Scientist: The target is a fungal peptidylprolyl isomerase: MGVTVERLGGGDGQNFPKPGDKVTIHYSGTLKSNGNKFDASYDRNAPFTCTIGVGQVIKGWDEGVPQLSVGEKAKLHVTHDYAYGDRGFPPVIPAKSDLIFEVELLKIN

The starting nanobody, numbered sequentially like the target, is: QVQLVESGGGLVQAGGSLRLSCAASGSIFSVAAEGWYRQAPGKQRELVAAISSKGEIEYADSVKGRFTLSRDNAKNTVYLQMNSLKPEDTAVYYCNVFNMIPYWGQGTQVTVSS

Here is the predicted structure of the unmutated complex.
């Protein structure tokens, strides 16, 4: 329903982000339609940091990332309405793009 | 935090040129895309030109051949060279940086008189 979490392993099973937490995440994002990578924090050698659960990032992350514990890897399968919507964000995200993010939750706060 | 400072806007006659600059500061060192959007009164904000981290450049059809996007990595600055300006190019131009979320400047006014 907007985002589906496919667990890939890891995680301490105890430390989950709460709304307002600062999270540090490595990710790799692909377009569901063709599998093409549109972005990856690994390629920039720089994890992404954000405040989760408060609308700072796409809805798929706000709902999906709190389901992971620290150290966990997962694929987030995100419909475009939970991502960048009908317009996307050219040239990175085409219109109406469903996305798959492979994410690794590195730390909370 | 990321701060984007636009400059180079102003009033220009049709057929003229302007060069917009956007300097980025803050903790973002590399991004997925950067570029320019514009918004005319009563209209939605629209893409003008953007470049991805892979070097892919997209221009709006209305500006192709007239506008050129470039980047100076040493200065962390993105430029928009606007040639052959038309009255319909009149808008507030916003610098944009994209890294999972968009970051916006406050905008710079470009007014093209006939």
């Amino acid at each position: 329903m907007g985002v589906t979490v496919e667990r890939l392993g890891g995680g301490d099973g105890q430390n989950f982000p709460k709304p307002g937490d600062k999270v540090t995440i490595h990710y790799s994002g692909t377009l569901k339609s063709n599998g093409n990578k549109f972005d990856a924090s690994y390629d920039r050698n720089a994890p992404f940091t954000c405040t989760i659960g408060v609308g700072q990032v796409i809805k798929g992350w706000d709902e999906g990332v709190p389901q992971l514990s620290v150290g966990e890897k997962a694929k987030l399968h995100v419909t475009h309405d939970y991502a960048y919507g009908d317009r996307g964000f050219p040239p990175v995200i085409p219109a109406k793009s469903d996305l798959i993010f492979e994410v690794e939750l590195l730390k909370i706060n | 935090q990321v701060q984007l400072v636009e400059s180079g806007g102003g009033l220009v006659q049709a057929g003229g040129s302007l060069r917009l600059s956007c300097a980025a500061s803050g903790s973002i060192f590399s991004v997925a895309a950067e570029g320019w959007y514009r918004q005319a009164p009563g209209k939605q904000r629209e893409l003008v030109a953007a470049i991805s981290s892979k070097g892919e450049i997209e221009y709006a059809d209305s500006v192709k051949g007239r506008f050129t996007l470039s980047r100076d990595n040493a200065k962390n600055t993105v430029y928009l060279q606007m040639n052959s300006l038309k009255p319909e190019d009149t808008a507030v131009y916003y610098c944009n940086v994209f890294n999972m979320i968009p970051y916006w400047g406050q905008g710079t006014q470009v007014t093209v008189s006939s």

All structures and binding changes here are computed predictions, not measurements.

What does A32I+A33V+F98W+M100L do to the nanobody?

Colleague: It ranks higher and becomes the reference. In CDR1, I32 keeps alanine's contacts with target D39 and V92, while V33 packs against target P91 and V92, which A33 only grazes. In CDR3, W98 stays on target Y84 and F89 and trades V92 for I93. L100 sits among target Y27, F48 and W61, though without methionine's reach to I58 and F101 or its backbone hydrogen bond to Y84. Nearby, binder S30 gains a hydrogen bond to target R44. Fuller packing on a nonpolar surface plausibly helps, but no single mutation can take the credit.

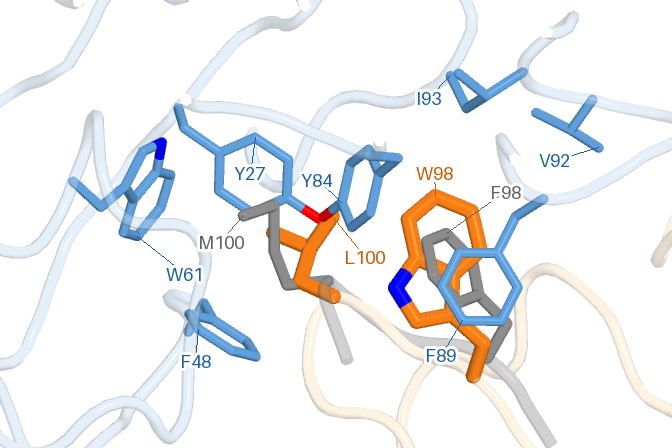
M100L and F98W beside target Y27, F48, W61, Y84 and F89, with old side chains gray, new ones orange and target residues blue. The close-ups each come from a single predicted structure, whose polar contacts are dashed; the discussion ignores those that don't recur across predictions.

Scientist: What about I32K+V33I+S52F+L100D?

Colleague: That ranks far lower, and no reliable binding pose emerges. The reference has I32 against target D39 and V92, V33 and CDR2's S52 against target P91, and L100 in the aromatic pocket. Burying an aspartate's charge among those rings is probably costly, though the other mutations could contribute.

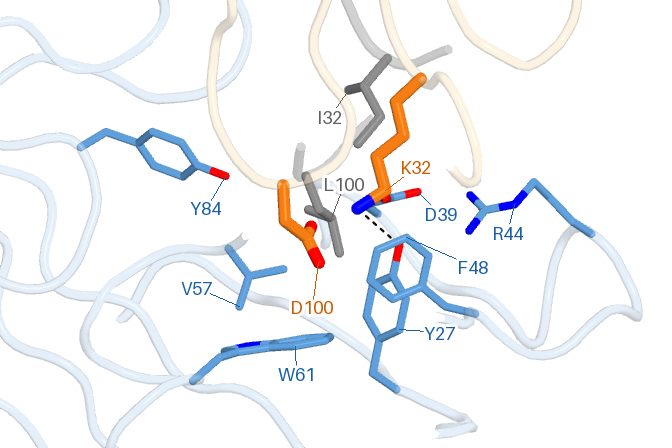
L100D and I32K with target Y27, D39, F48 and W61.

Scientist: How does S30N+A50G+N99D+L100I compare?

Colleague: It comes out lower. In CDR1, N30 hydrogen-bonds to target D39 in place of R44. CDR2's position 50 and CDR3's 99 remain marginal contacts. I100 touches the same rings as leucine and restores the backbone bond to target Y84, but binder V33 and S52 slip off target P91. That lost packing may matter, though I can't trace it to one mutation.

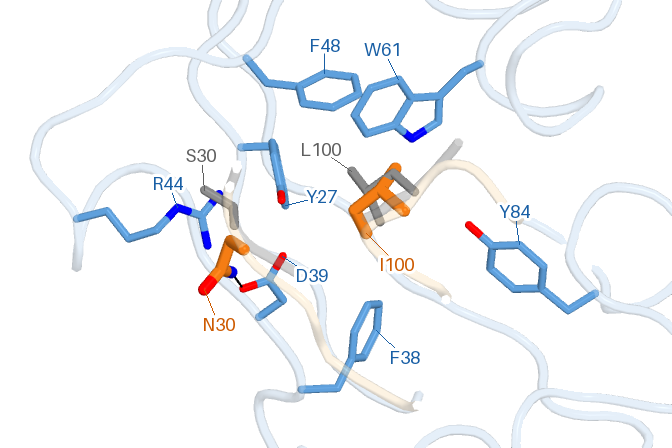
L100I and S30N with target Y27, D39, R44, F48, W61 and Y84.

Scientist: And S30K alone?

Colleague: The variant ranks lower. Lysine still lies against R44, on a target helix, but loses serine's hydrogen bond and brings one positive charge next to another. Repulsion is a reasonable guess. Binder V33 also leaves target P91, and small packing gains in CDR3 don't compensate.

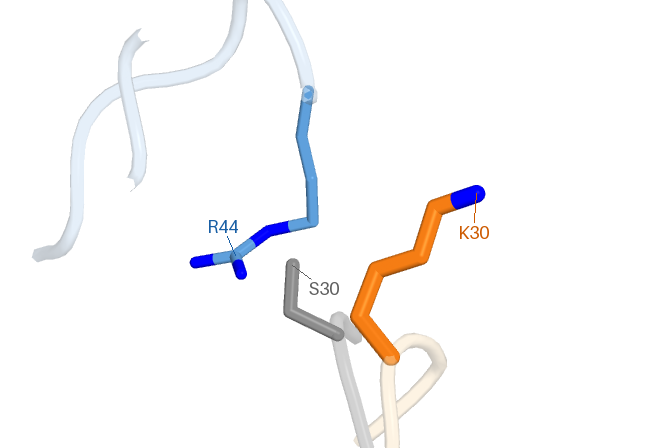
S30K next to target R44.

Scientist: What if that position takes an aromatic ring, with S30Y?

Colleague: The ranking is essentially unchanged, so S30 stays. Tyrosine also rests against target R44 without the hydrogen bond. That suggests the bond is dispensable and there is room for bulk, leaving charge as the likelier problem with lysine.

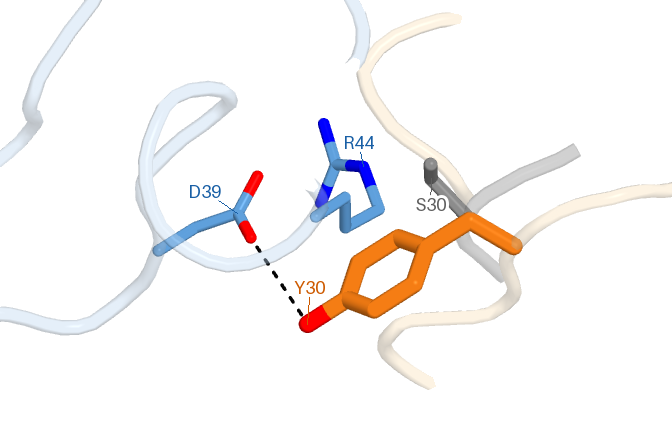
S30Y with target D39 and R44.

Scientist: Where does V33Y+I51F+S52T+I101L land?

Colleague: Far below the reference, and the pose shifts. Y33 contacts target F89 and V92 instead of P91 and V92, while F51 and T52 in CDR2 have no lasting target contact. In CDR3, L101 keeps target Q56 but exchanges F48 for V57 and I58. Binder S30 and I32 lose target R44 and D39, and binder F29 settles on target K22, T49 and C50. The larger rings may displace the nanobody, but their effects aren't separated from the rest.

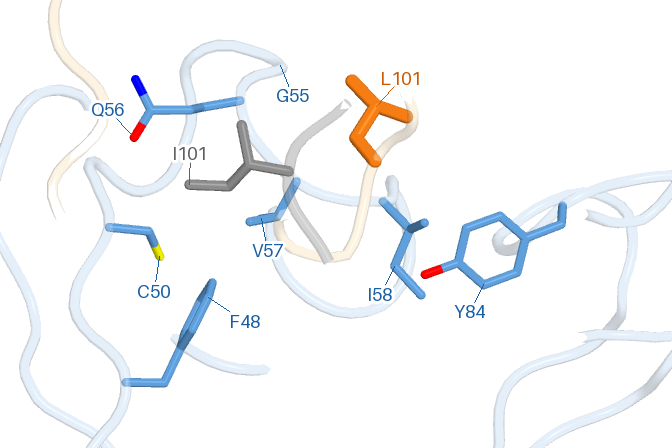
I101L with target F48, Q56, V57 and I58.

Scientist: What happens with F29D in CDR1?

Colleague: It ranks higher, and we carry it forward. Neither phenylalanine nor aspartate makes a consistent target contact here, so direct contacts don't explain the gain. Elsewhere, binder V33 and N96 pick up target F89, while framework Y37 loses target R87. The effect may be indirect, perhaps through how CDR1 sits.

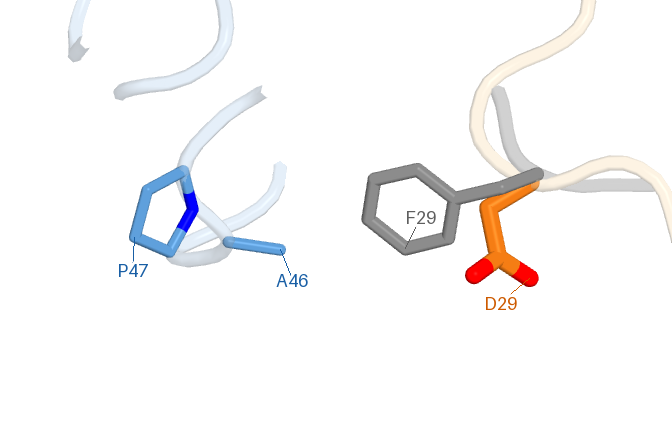
F29D with target A46 and P47.

Scientist: Then take I32H+N96W+W98F+I101N.

Colleague: This variant ranks far lower, with no dependable placement on the target. In the reference, W98 hydrogen-bonds to target Y84 and packs against it, F89, V92 and I93. Phenylalanine can't donate that bond, although it is present in the starting design, which does dock. Making I32 and I101 polar could weaken their packing, and tryptophan at CDR3's position 96 could crowd target F89. The cause remains open.

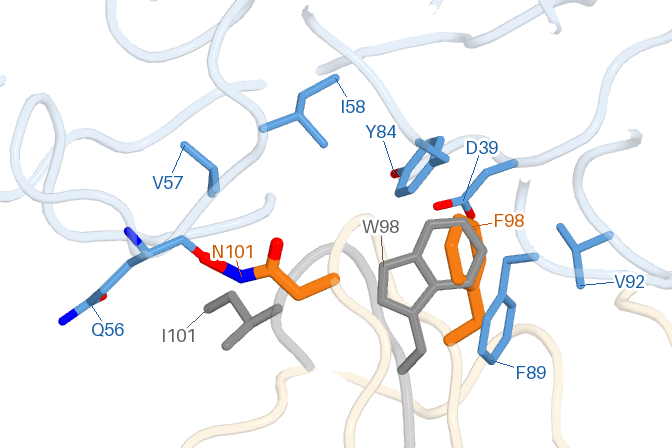
W98F and I101N with target Q56, V57, Y84, F89 and V92.

Scientist: How does N99D fare by itself?

Colleague: It ranks about level, and we keep asparagine. Both side chains only brush target F48, so a similarly shaped, charged residue seems tolerable. Binder S30 loses its hydrogen bond to target R44, another sign that this bond counts for little.

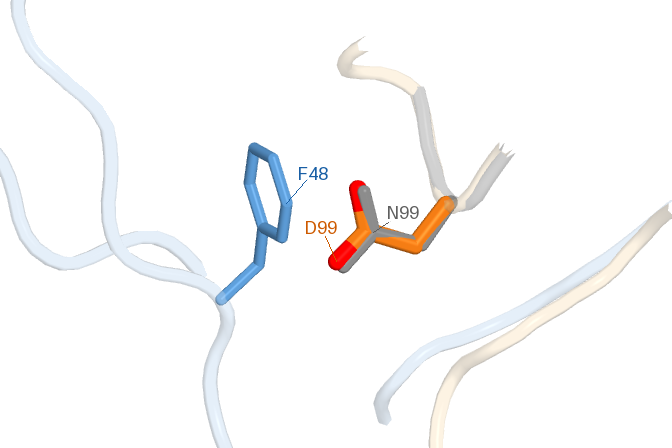
N99D beside target F48.

Scientist: And trimming CDR2 with I51A?

Colleague: No real change in rank, so I51 remains. Isoleucine and alanine alike make only glancing contact with target P91, leaving little interface packing to lose.

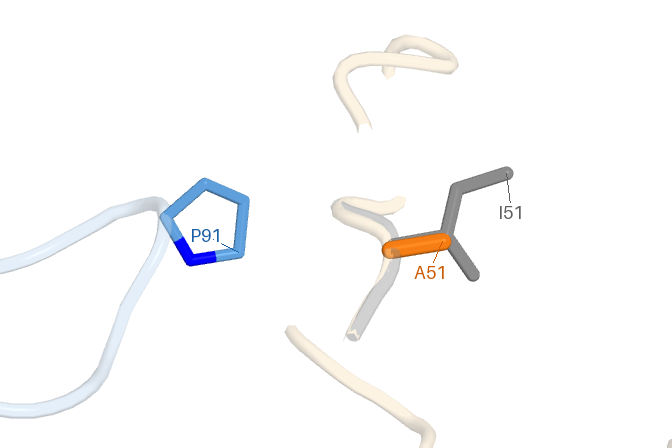
I51A near target P91.

Scientist: What does E58I do?

Colleague: It drops the design below the reference. This CDR2 position lies against P90 and P91 in a target loop with either side chain, so the contacts don't account for the drop. A more hydrophobic residue isn't automatically favored next to prolines.

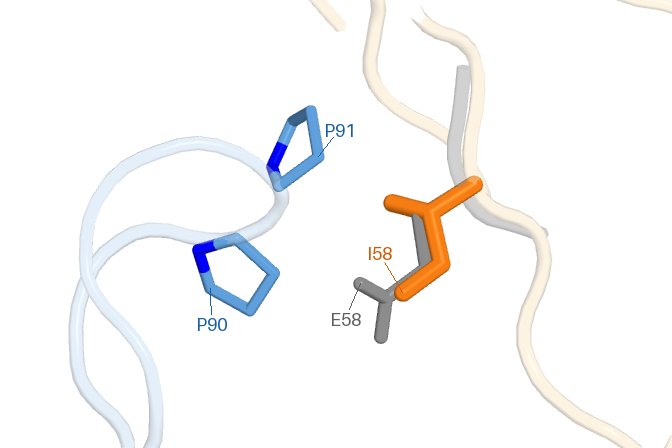
E58I with target P90 and P91.

Scientist: How about S30D+V33I+S52G+L100N?

Colleague: Together they rank lower. D30 forms a salt bridge with target R44, and N100 hydrogen-bonds to target Y27 and D39. However, N100 keeps only F48 of leucine's packing partners, I33 and G52 lose their hold on target P91, and binder W98 comes off target V92 and I93. My inference is that the new polar bonds don't repay the lost nonpolar packing.

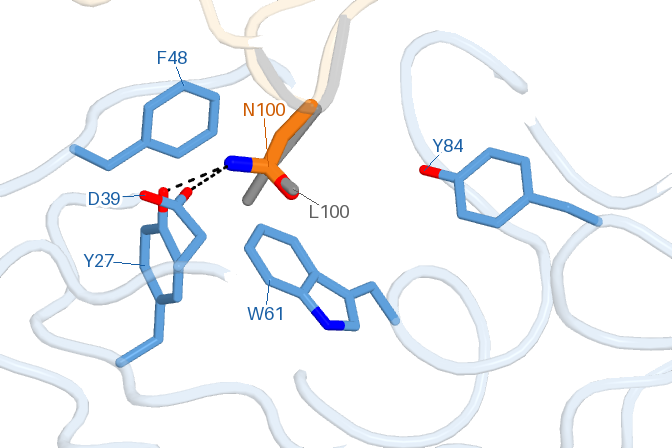
L100N with target Y27, D39, F48, W61 and Y84.

Scientist: Does reversing a CDR2 charge with E56K matter?

Colleague: The two rank about the same, and E56 stays. Either side chain packs against target P91. The contact probably relies on the methylene groups both residues have, with little regard for the charge at the tip.

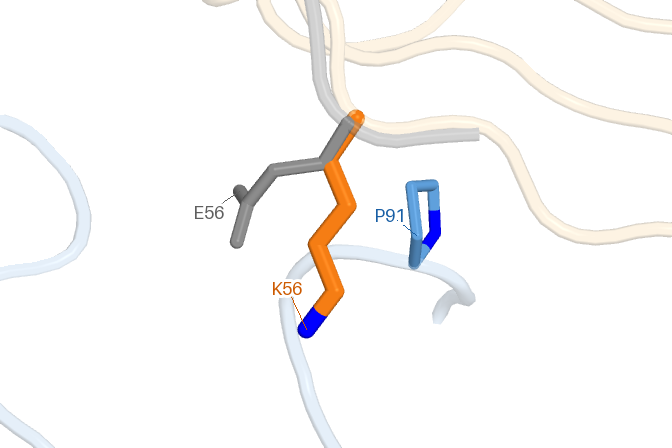
E56K beside target P91.

Scientist: What about P102D in CDR3?

Colleague: That ranks higher and gives us a new reference. Proline only skims target Q56, whereas aspartate forms a salt bridge with target R87 and packs against F89. Binder Y37 and N96 also gain hydrogen bonds to R87, and W98 reaches target F38, although I32 and W98 lose target V92. The carboxylate appears to anchor a polar network around that loop arginine while the aromatic pocket stays filled.

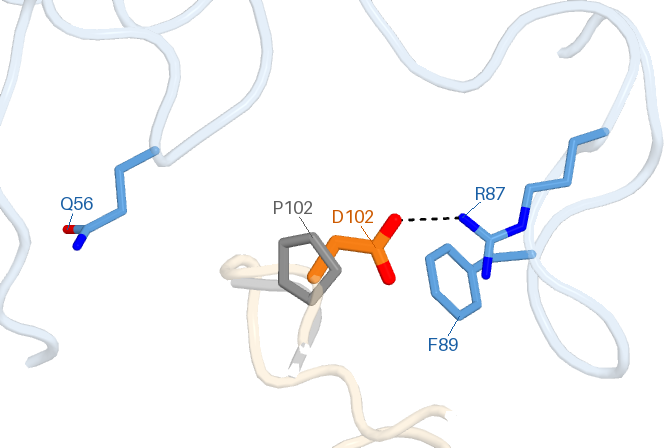
P102D with target Q56, R87 and F89.

Scientist: From there, what comes of E56D+N96H+L100W+D102M?

Colleague: A far lower rank. D56 still touches target P91, and W100 contacts more of the pocket, adding target F38, Y84 and F101 and hydrogen bonds to Y27 and D39. But H96 and M102 just pack on target F89, and the bonds from positions 96, 102 and 37 to target R87 all disappear. Dismantling that network is a likely cost, and tryptophan may also overfill the pocket. Extra contacts don't guarantee stronger predicted binding.

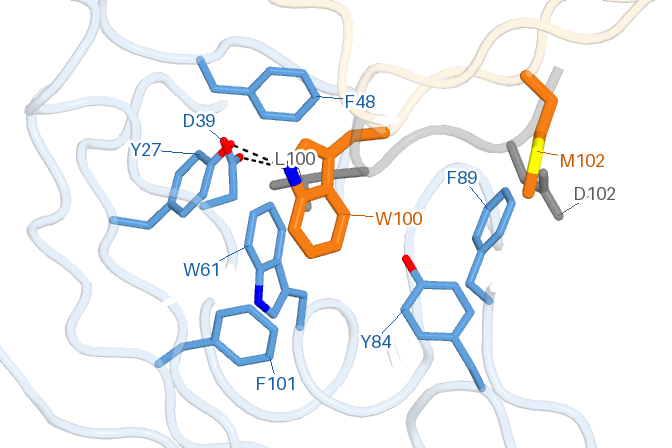
L100W and D102M with target Y27, D39, F48, W61, Y84 and F89.

Scientist: And removing a side chain with N99G?

Colleague: The design falls far down the ranking. Position 99 hardly meets target F48 before or after, so its own contacts offer no explanation. Binder V33 loses target P91, and D102 loses target F89. Since aspartate is tolerated here, I suspect glycine's flexibility unsettles the CDR3 backbone between W98 and L100.

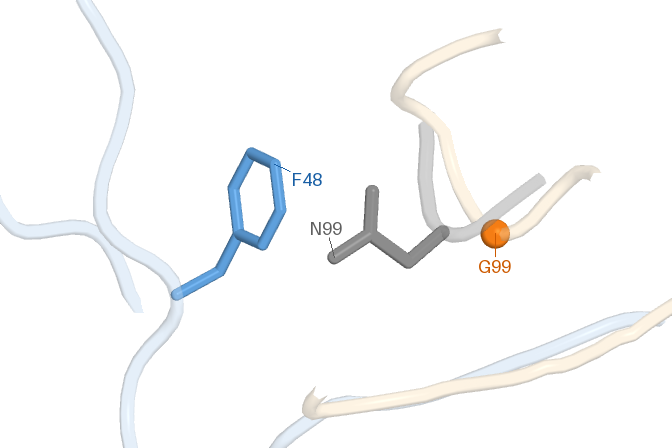
N99G next to target F48.

Scientist: What does I101F give?

Colleague: It ranks lower. The ring keeps isoleucine's contacts with target F48 and Q56 and adds C50. Meanwhile, binder W98 loses its hydrogen bond to target Y84, and V33 and D102 lose target F89. The bulkier side chain may nudge CDR3 away from more valuable contacts.

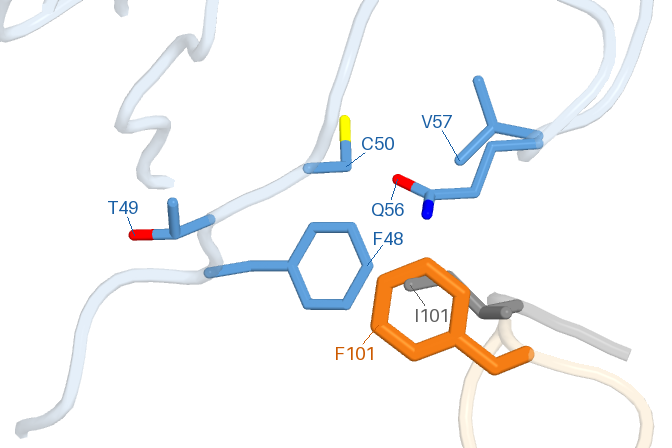
I101F with target F48, T49, C50, Q56 and V57.

Scientist: So which design is best overall?

Colleague: The one carrying F29D+A32I+A33V+F98W+M100L+P102D. It ranks far higher than the start, and its modelled interface is confident.

Its sequence is: QVQLVESGGGLVQAGGSLRLSCAASGSIDSVIVEGWYRQAPGKQRELVAAISSKGEIEYADSVKGRFTLSRDNAKNTVYLQMNSLKPEDTAVYYCNVWNLIDYWGQGTQVTVSS

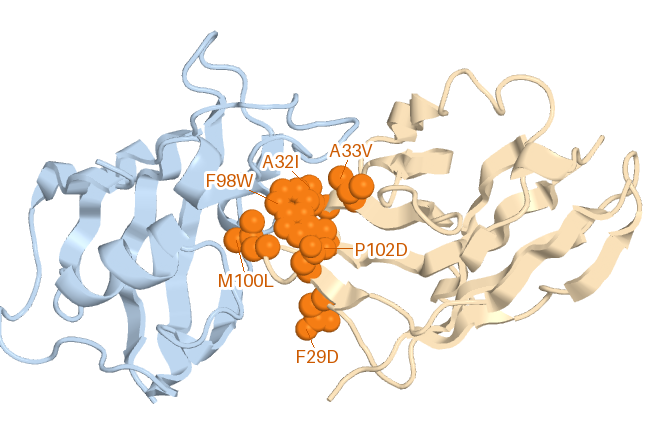
The whole final complex, with the target pale blue, the binder pale orange and side chains that differ from the start as orange spheres.

Scientist: What does this target want from a binder?

Colleague: The predictions favor a CDR3 that combines nonpolar packing with a well-placed charge. Leucine at 100 fits among target Y27, F48 and W61. Tryptophan at 98 lies against target F38, Y84, F89 and I93 and hydrogen-bonds to Y84. Isoleucine at 101 covers target F48 and Q56. Aspartate at 102 pairs with target R87, supported by binder Y37 and N96, and is one of the gains shown by a single mutation.

In CDR1, the favored design has aliphatic residues at 32 and 33, against target D39 and the F89–V92 loop stretch, though their individual value is untested. Aspartate is preferred to phenylalanine at 29, for unclear reasons. There is latitude for tyrosine at 30, alanine at 51, lysine at 56 and aspartate at 99.

The predictions argue against glycine at 99, lysine at 30 beside target R44, isoleucine at 58 and phenylalanine at 101. Less certainly, because the evidence comes from combined mutations, they disfavor polar or very large residues at 100 and changes that break up the network around target R87.